Interviewer: The target is an HNH nuclease domain-containing protein from Streptomyces: MARKVKELEGDQCQICGTALRYLNRPYSEAAHIRGLGRPHHGPDELQNLLCLCANCHVLFDGLEIYVAPDGLVRGTRGSREPRPLRRDPRHPMDEAHLGYHRNLCNLNARKPAAD

The starting nanobody, numbered sequentially, is: EVQLVESGGGLVQPGGSLRLSCAASGFTFSNYNMAWFRQAPGKEREFVAESLPNGRAYYGASVVGRFTMSRDDSKNTVYLQMNSLRAEDTAVYYCAAGREPFNPVGADYWGQGTLVTVSS

Backbone model:
């Protein structure tokens, strides 16, 4: 599934649009929306994957950004300019996984920021 | 002289359809990514769709499944077929060309826009 999502999205970050090259080849990362392991038990399926650059992958896993129900990518603490998630139409997306991740972001936003 | 000229905008009811066109001239069309953006009053330009020279198309998540972008390199033209239109699709729609037009700063050329109004 990781290889498929990167092929569908052309190794271009769905959040910021960055198209990295590494060792003279396209480089991107397959990010699970709902984590596979404990405690989240997300499925290993295309509907649970995004194609991201390293920076956006870190931010997404770190619960700093999320995909809203309107399809816009927003910052968890409200400081980011909203942008549409970039999608190939053959890339199915499951709102249940996006909603799960977004709920984790909402819970994270209620915690005091470090410093 | 580079020109991007949009057409096909108009008034349409919710659930209706429109087809936008953008005719391009003054650059090597087959070397450029083409894109559609839209801007509602008081908002930033929002990415709608992008068409690559290899024939792949990408969409903003709010329009995927409803909008279809295509390009015809022999006519230097891109199209945006908009189906299942909603009130929130009301905006001025802009054609753009660039190397990375998904980001507005990555667009080298912009058209003047065509107005789409979705109202009952």
């Amino acid at each position: 599934m990781a290889r498929k999502v990167k092929e569908l999205e052309g190794d271009q970050c769905q959040i910021c649009g960055t198209a990295l090259r590494y060792l003279n080849r396209p480089y991107s990362e397959a990010a699970h929306i709902r984590g596979l392991g404990r405690p989240h038990h997300g499925p290993d399926e295309l509907q649970n994957l995004l194609c991201l650059c390293a920076n956006c992958h870190v931010l997404f896993d770190g619960l700093e950004i999320y995909v809203a129900p309107d399809g816009l990518v927003r910052g968890t603490r409200g400081s980011r300019e909203p942008r549409p998630l970039r999608r190939d139409p053959r890339h199915p997306m499951d709102e249940a996984h996006l909603g799960y991740h977004r709920n984790l972001c909402n819970l994270n936003a209620r915690k005091p920021a470090a410093d | 002289e580079v020109q991007l000229v949009e057409s096909g905008g108009g008034l349409v009811q919710p659930g209706g359809s429109l087809r936008l066109s953008c005719a391009a001239s003054g650059f090597t069309f087959s070397n450029y990514n083409m894109a559609w953006f839209r801007q509602a009053p008081g908002k930033e330009r929002e990415f709608v769709a992008e068409s690559l020279p290899n024939g792949r198309a990408y969409y903003g998540a709010s329009v995927v499944g409803r909008f279809t972008m295509s390009r015809d390199d022999s006519k230097n033209t891109v199209y945006l077929q908009m189906n299942s239109l909603r009130a929130e699709d009301t905006a001025v729609y802009y054609c753009a060309a660039g190397r990375e037009p998904f980001n507005p700063v990555g667009a080298d050329y912009w058209g003047q826009g065509t107005l789409v109004t979705v109202s009952s």

Designer: Every structure and outcome here is a computed prediction, untested by experiment.

Interviewer: Any binding benefit from the nanobody edits Y59L, F102W and N103I?

Designer: None, they're a large predicted liability. In the parent, CDR2's Y59 makes a backbone-to-backbone hydrogen bond with target R87 and rests against target P89. In CDR3, F102 lies against target C16, G17, R83 and R86, while N103 hydrogen-bonds to target R83 and the C16 backbone. The variant has no reliable pose to show which contacts suffer.

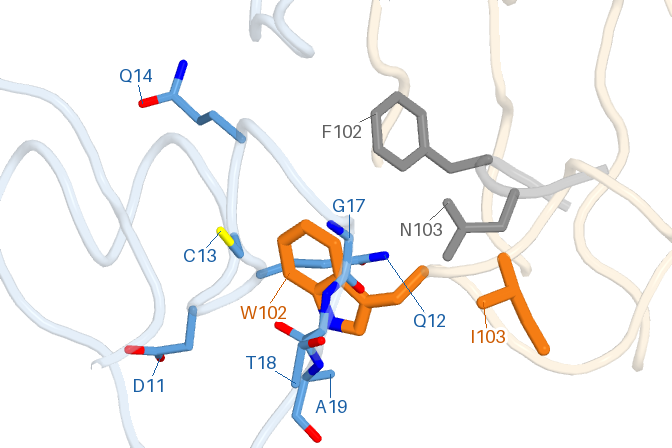
F102W and N103I overlaid on the parent's pose near target Q12, G17 and T18, with old side chains gray, new ones orange and target residues blue. Here and below, any dashes link polar atoms that lie close in one sampled model; the discussion ignores those that don't recur across predictions.

Interviewer: Suppose Y58K, Y59F and F102L are present. Is this a poorer binder?

Designer: Yes, it's predicted to be poorer. The parent's Y58, in CDR2, sits against target E9, R86, R87 and D88. Lysine removes that ring and brings positive charge toward both acids and arginines. With three edits and an uncertain pose, the cause stays open.

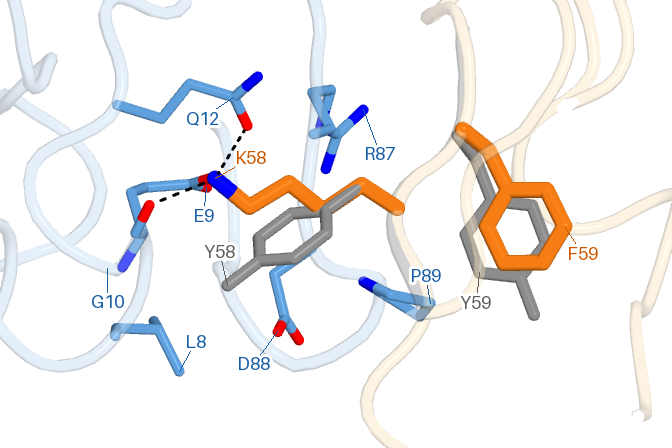
Y58K and Y59F near target E9, R87, D88 and P89.

Interviewer: Tell me plainly whether Y59D helps or harms.

Designer: It harms predicted binding greatly, leaving no dependable pose. Aspartate could still offer its backbone to target R87, so I infer that the side chain matters: a small charged group is a poor substitute for a ring against target P89.

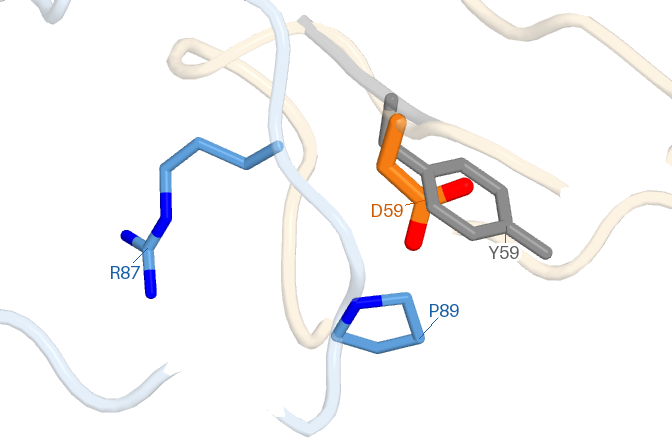
Y59D overlaid on the parent's pose beside target R87 and P89.

Interviewer: Do R56K, Y59I and N103S undermine what the parent does well?

Designer: Yes, severely, in the prediction. The parent's R56, in CDR2, hydrogen-bonds to the backbone of target E7. Lysine keeps its charge, while the other edits remove the ring beside target P89 and shorten the side chain reaching target R83. The pose is unresolved, and I can't apportion blame.

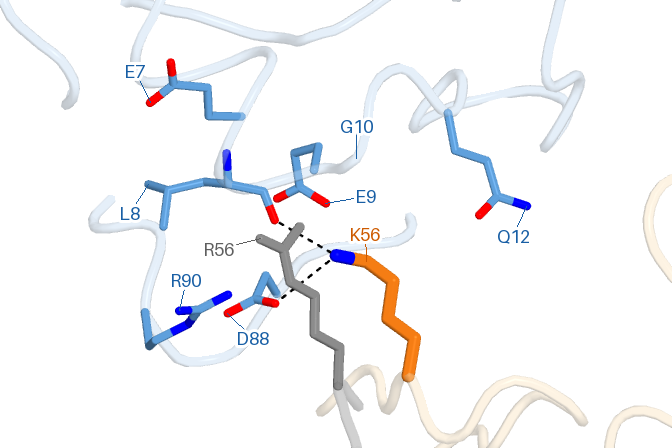
R56K near target E7, D88 and R90.

Interviewer: Any benefit from N103G alone?

Designer: None, it's a major predicted liability, with no settled pose. Glycine has no side chain to offer target C16 or R83, and it may also loosen CDR3.

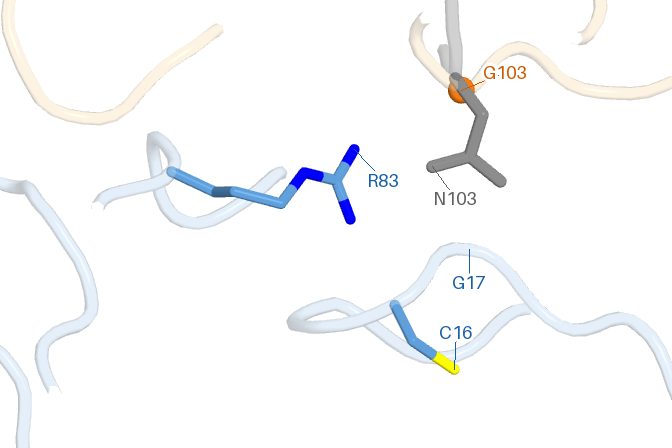
N103G overlaid on the parent's pose near target C16, G17 and R83.

Interviewer: Suppose it carries Y59W, F102Y and N103E. Does it bind more poorly?

Designer: Yes, much more poorly, as modelled. Binder positions 59 and 102 stay aromatic, and glutamate could in principle pair with target R83, yet no trustworthy pose emerges. The larger side chains may not fit.

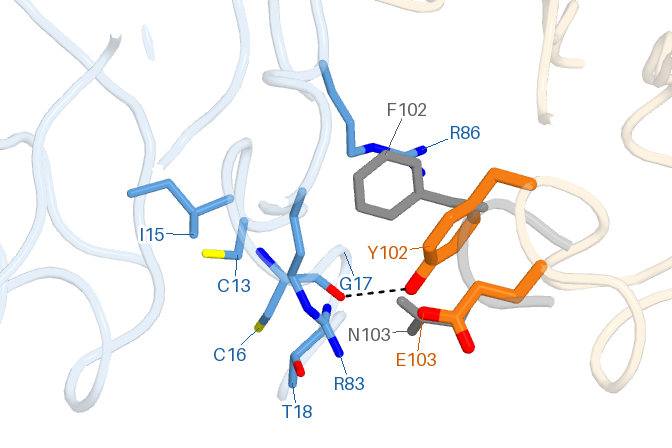
F102Y and N103E near target C16, R83 and R86.

Interviewer: Do P53T, N103S and P104L help or harm?

Designer: They harm predicted binding badly. The parent's P53 in CDR2 and P104 in CDR3 make no lasting target contact, but prolines constrain loops. Altered loop shape or loss of N103's hydrogen bonds could be responsible; the pose is too uncertain to tell.

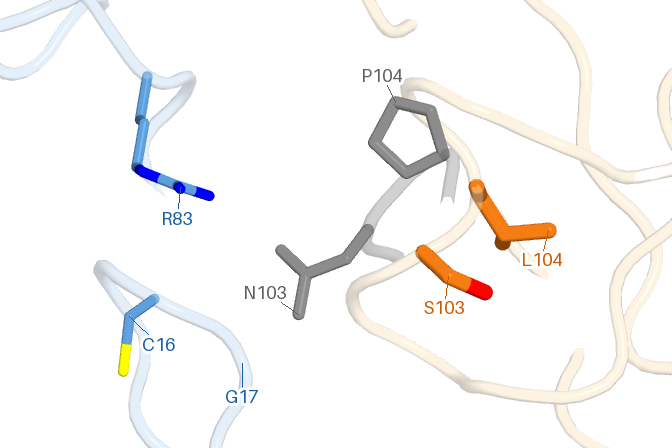
N103S and P104L near target C16, G17 and R83.

Interviewer: Does Y59L by itself undermine the parent?

Designer: Yes, the predicted loss is large, and the binder can't be placed reliably. Leucine is hydrophobic but fares poorly, as aspartate does, which suggests that the contact with target P89 favors a flat ring.

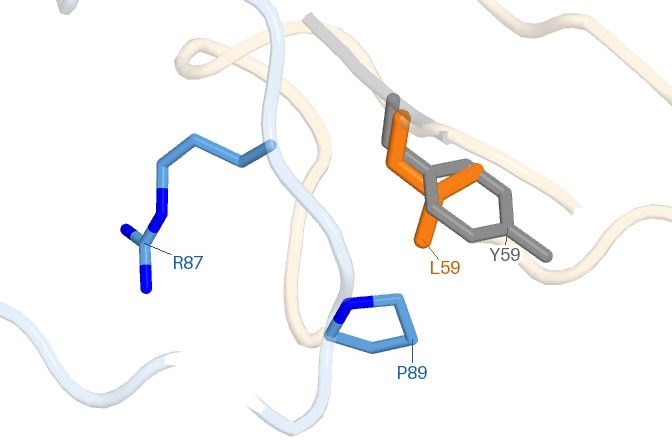
Y59L overlaid on the parent's pose beside target R87 and P89.

Interviewer: Any binding benefit from Y58F, F102Q and N103G?

Designer: None, they're a heavy predicted liability, without a clear pose. The binder loses a hydroxyl at 58, the ring against target C16 and G17, and the amide near target R83. N103G is damaging alone, so this says little about its companions.

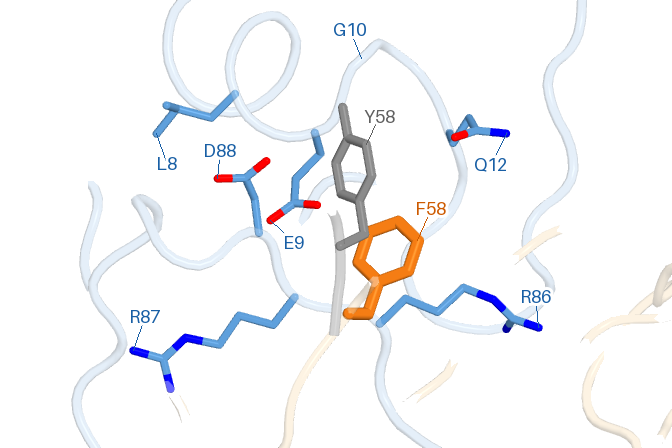
Y58F near target E9, Q12 and R86.

Interviewer: Suppose L52N, Y58H and P104L are present. A poorer binder?

Designer: No, a better one by prediction, and it becomes the parent. In CDR2, L52 only grazes target R86, whereas N52 hydrogen-bonds to target Q12. H58 keeps a ring against target R86, gives up tyrosine's contacts with target R87 and D88, and hydrogen-bonds to target E9 and Q12.

Unlike the proline, binder L104 settles against target L72, P82 and P84, a nonpolar patch suited to leucine. Binder V64 also gains contact with target D88, and binder P101 with target G17. All three edits make plausible contributions, so none takes sole credit.

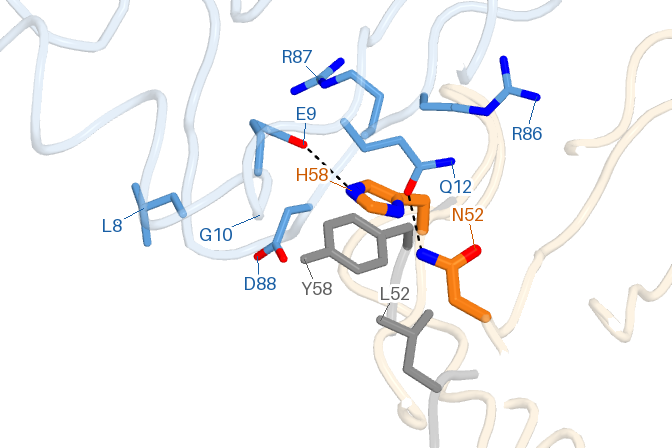
Y58H and L52N near target E9, Q12 and R86.

Interviewer: Plainly, do N52L, H58Y and G106D help or harm?

Designer: They do great harm to predicted binding and leave the pose in doubt. The two reversions replace the binder's hydrogen-bond partners for target Q12, a likely cost. But G106D also puts charge at a CDR3 position with no stable target contact, and could disturb the loop.

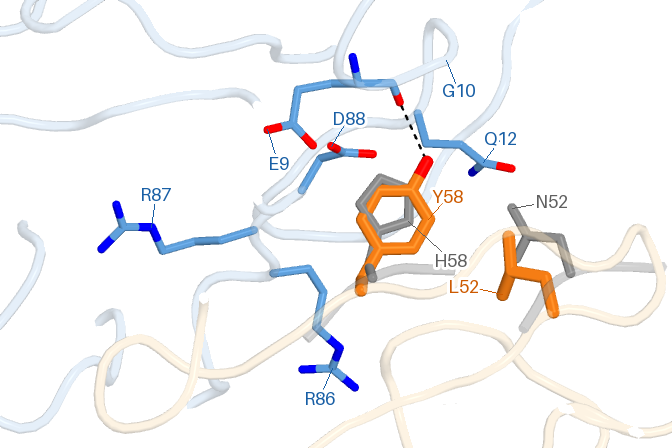
H58Y and N52L near target E9, Q12 and R86.

Interviewer: Do E50L, N52S and F102Y undermine the parent?

Designer: Yes, the prediction is far worse, with no credible pose. The parent's E50, in CDR2, forms a salt bridge with target R86, which leucine cannot do. Serine may fall short of target Q12. Binder F102 now makes a backbone hydrogen bond to target R86, which tyrosine could in principle retain.

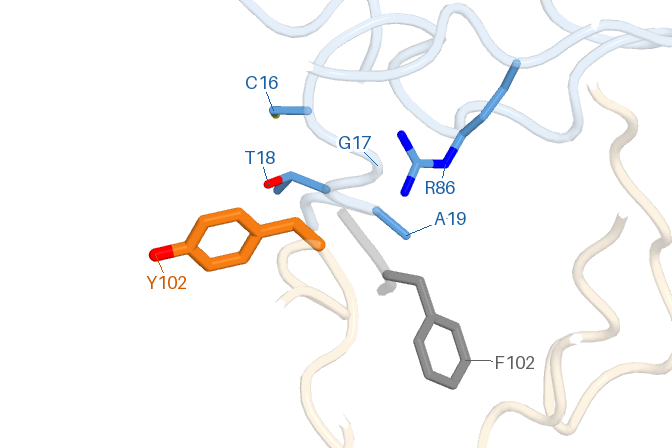
F102Y overlaid on the parent's pose near target G17, T18 and R86.

Interviewer: Any benefit from E50D, P101S and L104Y?

Designer: None, they're a large computed setback. Aspartate keeps the charge but has less reach toward target R86, serine replaces the proline against target G17, and tyrosine may be too bulky for leucine's patch. Without a firm pose, these remain possibilities.

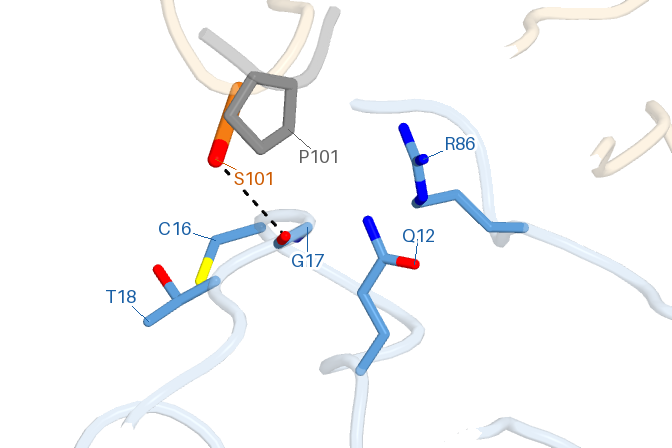
P101S near target C16, G17 and T18.

Interviewer: Suppose R56K is the only edit. Is the binder poorer?

Designer: No, it's predicted to be better, and K56 carries forward. In this parent, R56 hydrogen-bonds to the target's L8 backbone, touches its E9 and G10, and forms a salt bridge with its D88, close to its positively charged R90. Lysine keeps all that except the G10 contact, and binder H58 gains packing against target E9. The slimmer side chain may fit more easily, though the contacts hardly explain the gain. The earlier step containing R56K evidently says little about it alone.

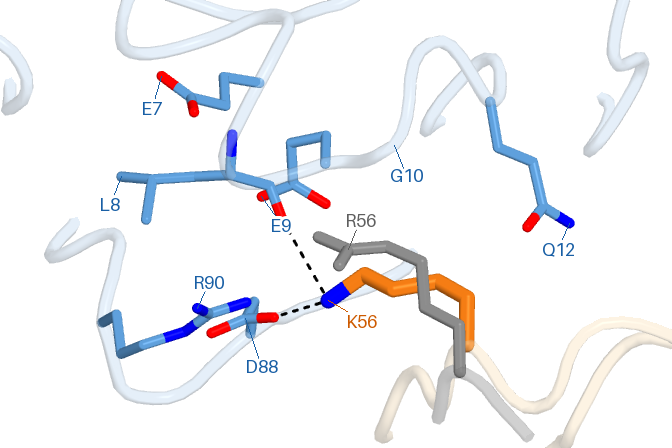
R56K near target L8, E9, D88 and R90.

Interviewer: Tell me whether E50K, N52D and F102I help or harm.

Designer: They harm it greatly in the prediction, and no pose is convincing. Binder E50 here engages both target Q12 and R86, and lysine would probably repel that arginine. Aspartate at 52 cannot donate a hydrogen bond to target Q12, and branched isoleucine might shift the binder backbone near target R86. Their effects can't be separated.

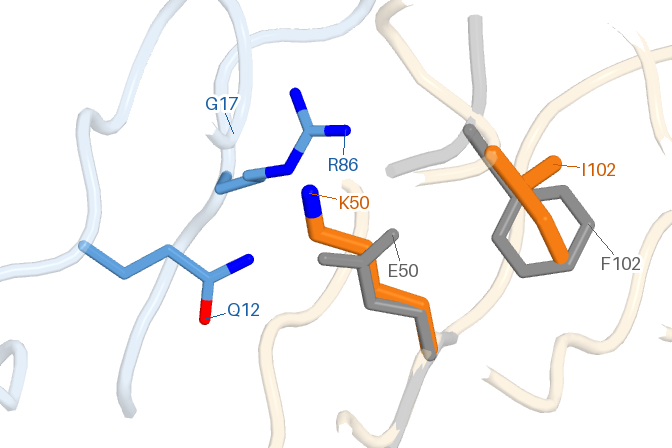
F102I and E50K overlaid on the parent's pose near target Q12, G17 and R86.

Interviewer: Do H58W, N103R and L104Y undermine what the parent does well?

Designer: Yes, predicted binding is worse. Binder W58 keeps a hydrogen bond to target E9 but loses the one to target Q12. Binder N103 by now only brushes target P84, and arginine finds no regular partner. Binder Y104 leaves the target's L72, P82 and P84 patch and merely skims its R83. Either the lost bond or the lost packing could account for the decline.

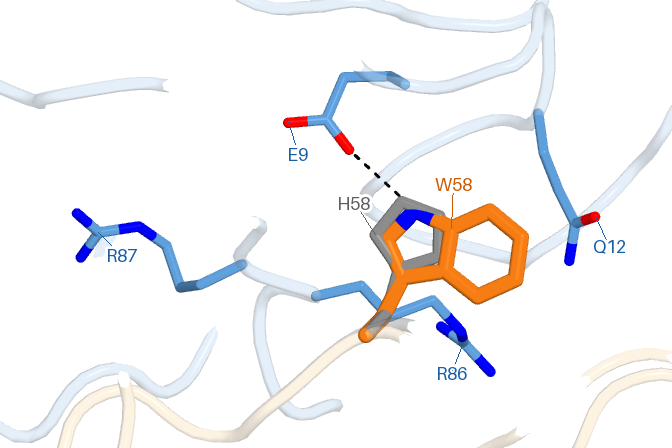
H58W near target E9, Q12 and R86.

Interviewer: Any binding benefit from P53T, G98A and V105S?

Designer: Yes, a predicted benefit, and this becomes the parent. Binder positions 53 and 98 have no persistent target contact before or after. In CDR3, V105 leans on target E81, which serine scarcely reaches. The contacts don't explain the improvement; an effect on loop shape is only a guess.

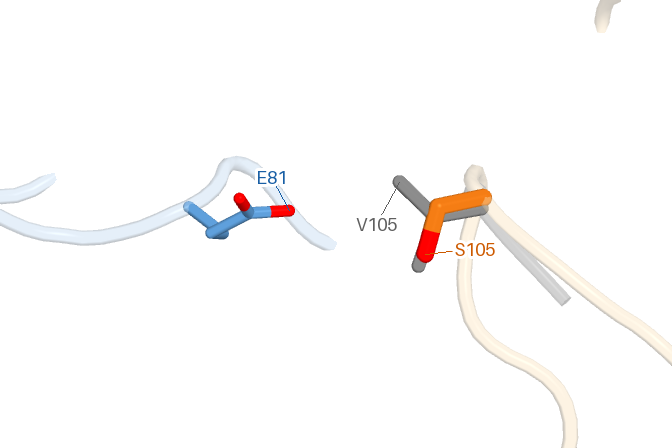
V105S beside target E81.

Interviewer: Suppose Y59F is present. Does binding get poorer?

Designer: No, it's modelled as about equally good, and the parent keeps Y59. Phenylalanine preserves the backbone bond to target R87 and the contact with target P89. Taken with the aspartate and leucine steps, this suggests that the ring matters and its hydroxyl is dispensable.

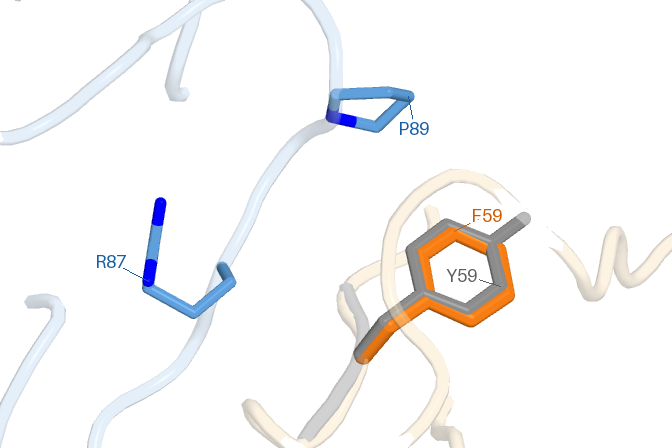
Y59F beside target R87 and P89.

Interviewer: Does H58Y on its own help or harm?

Designer: It harms predicted binding, so H58 stays. Tyrosine still lies against target E9, Q12 and R86, but hydrogen-bonds only to the E9 backbone. Binder positions 58 and 50 both lose their bonds to target Q12. Tryptophan also misses that bond, so I infer that compact histidine suits this polar site better than larger rings.

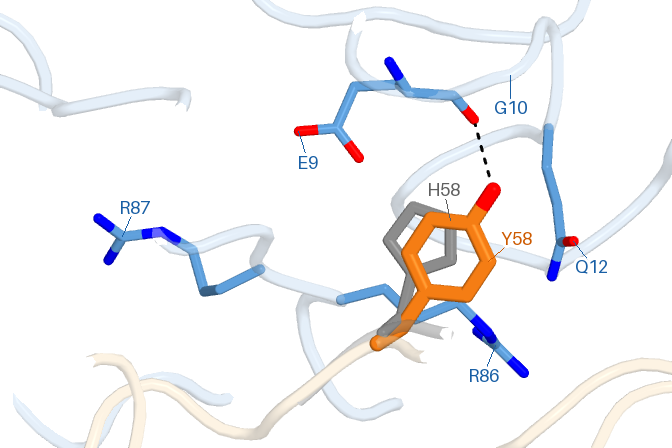
H58Y near target E9, Q12 and R86.

Interviewer: Which design is best overall?

Designer: The one carrying L52N, P53T, R56K, Y58H, G98A, P104L and V105S. It is predicted to bind far better than the start, with a confidently modelled interface: EVQLVESGGGLVQPGGSLRLSCAASGFTFSNYNMAWFRQAPGKEREFVAESNTNGKAHYGASVVGRFTMSRDDSKNTVYLQMNSLRAEDTAVYYCAAAREPFNLSGADYWGQGTLVTVSS

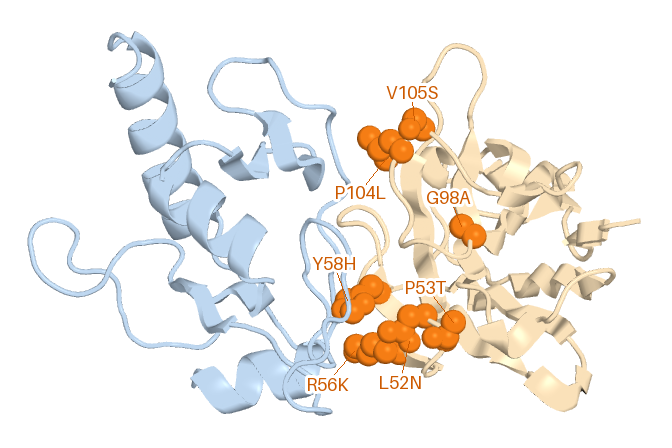
The whole final complex, with the target pale blue, the binder pale orange and side chains that differ from the start as orange spheres.

Interviewer: What does this target want from a binder?

Designer: The predictions favor a polar CDR2 cluster of E50, N52 and H58 around target Q12, with E50 also pairing with target R86 and H58 bonding to target E9. They prefer lysine to arginine at binder position 56, beside target D88, and tyrosine or phenylalanine at 59, against target P89 with a backbone bond to target R87.

In CDR3, the favored design places L104 on target L72, P82 and P84, P101 on target G17, and the F102 backbone at target R86. Framework F47 covers target P84, and framework V64 meets target R87 through P89. Single edits support the choices at 56, 58 and 59; the rest depend on grouped edits or modelled contacts.

The predictions disfavor aspartate or leucine at binder position 59, tyrosine at 58 once the polar cluster exists, and glycine at 103 in the starting loop. More tentatively, they argue against changing the glutamate at 50 or putting tyrosine at 104.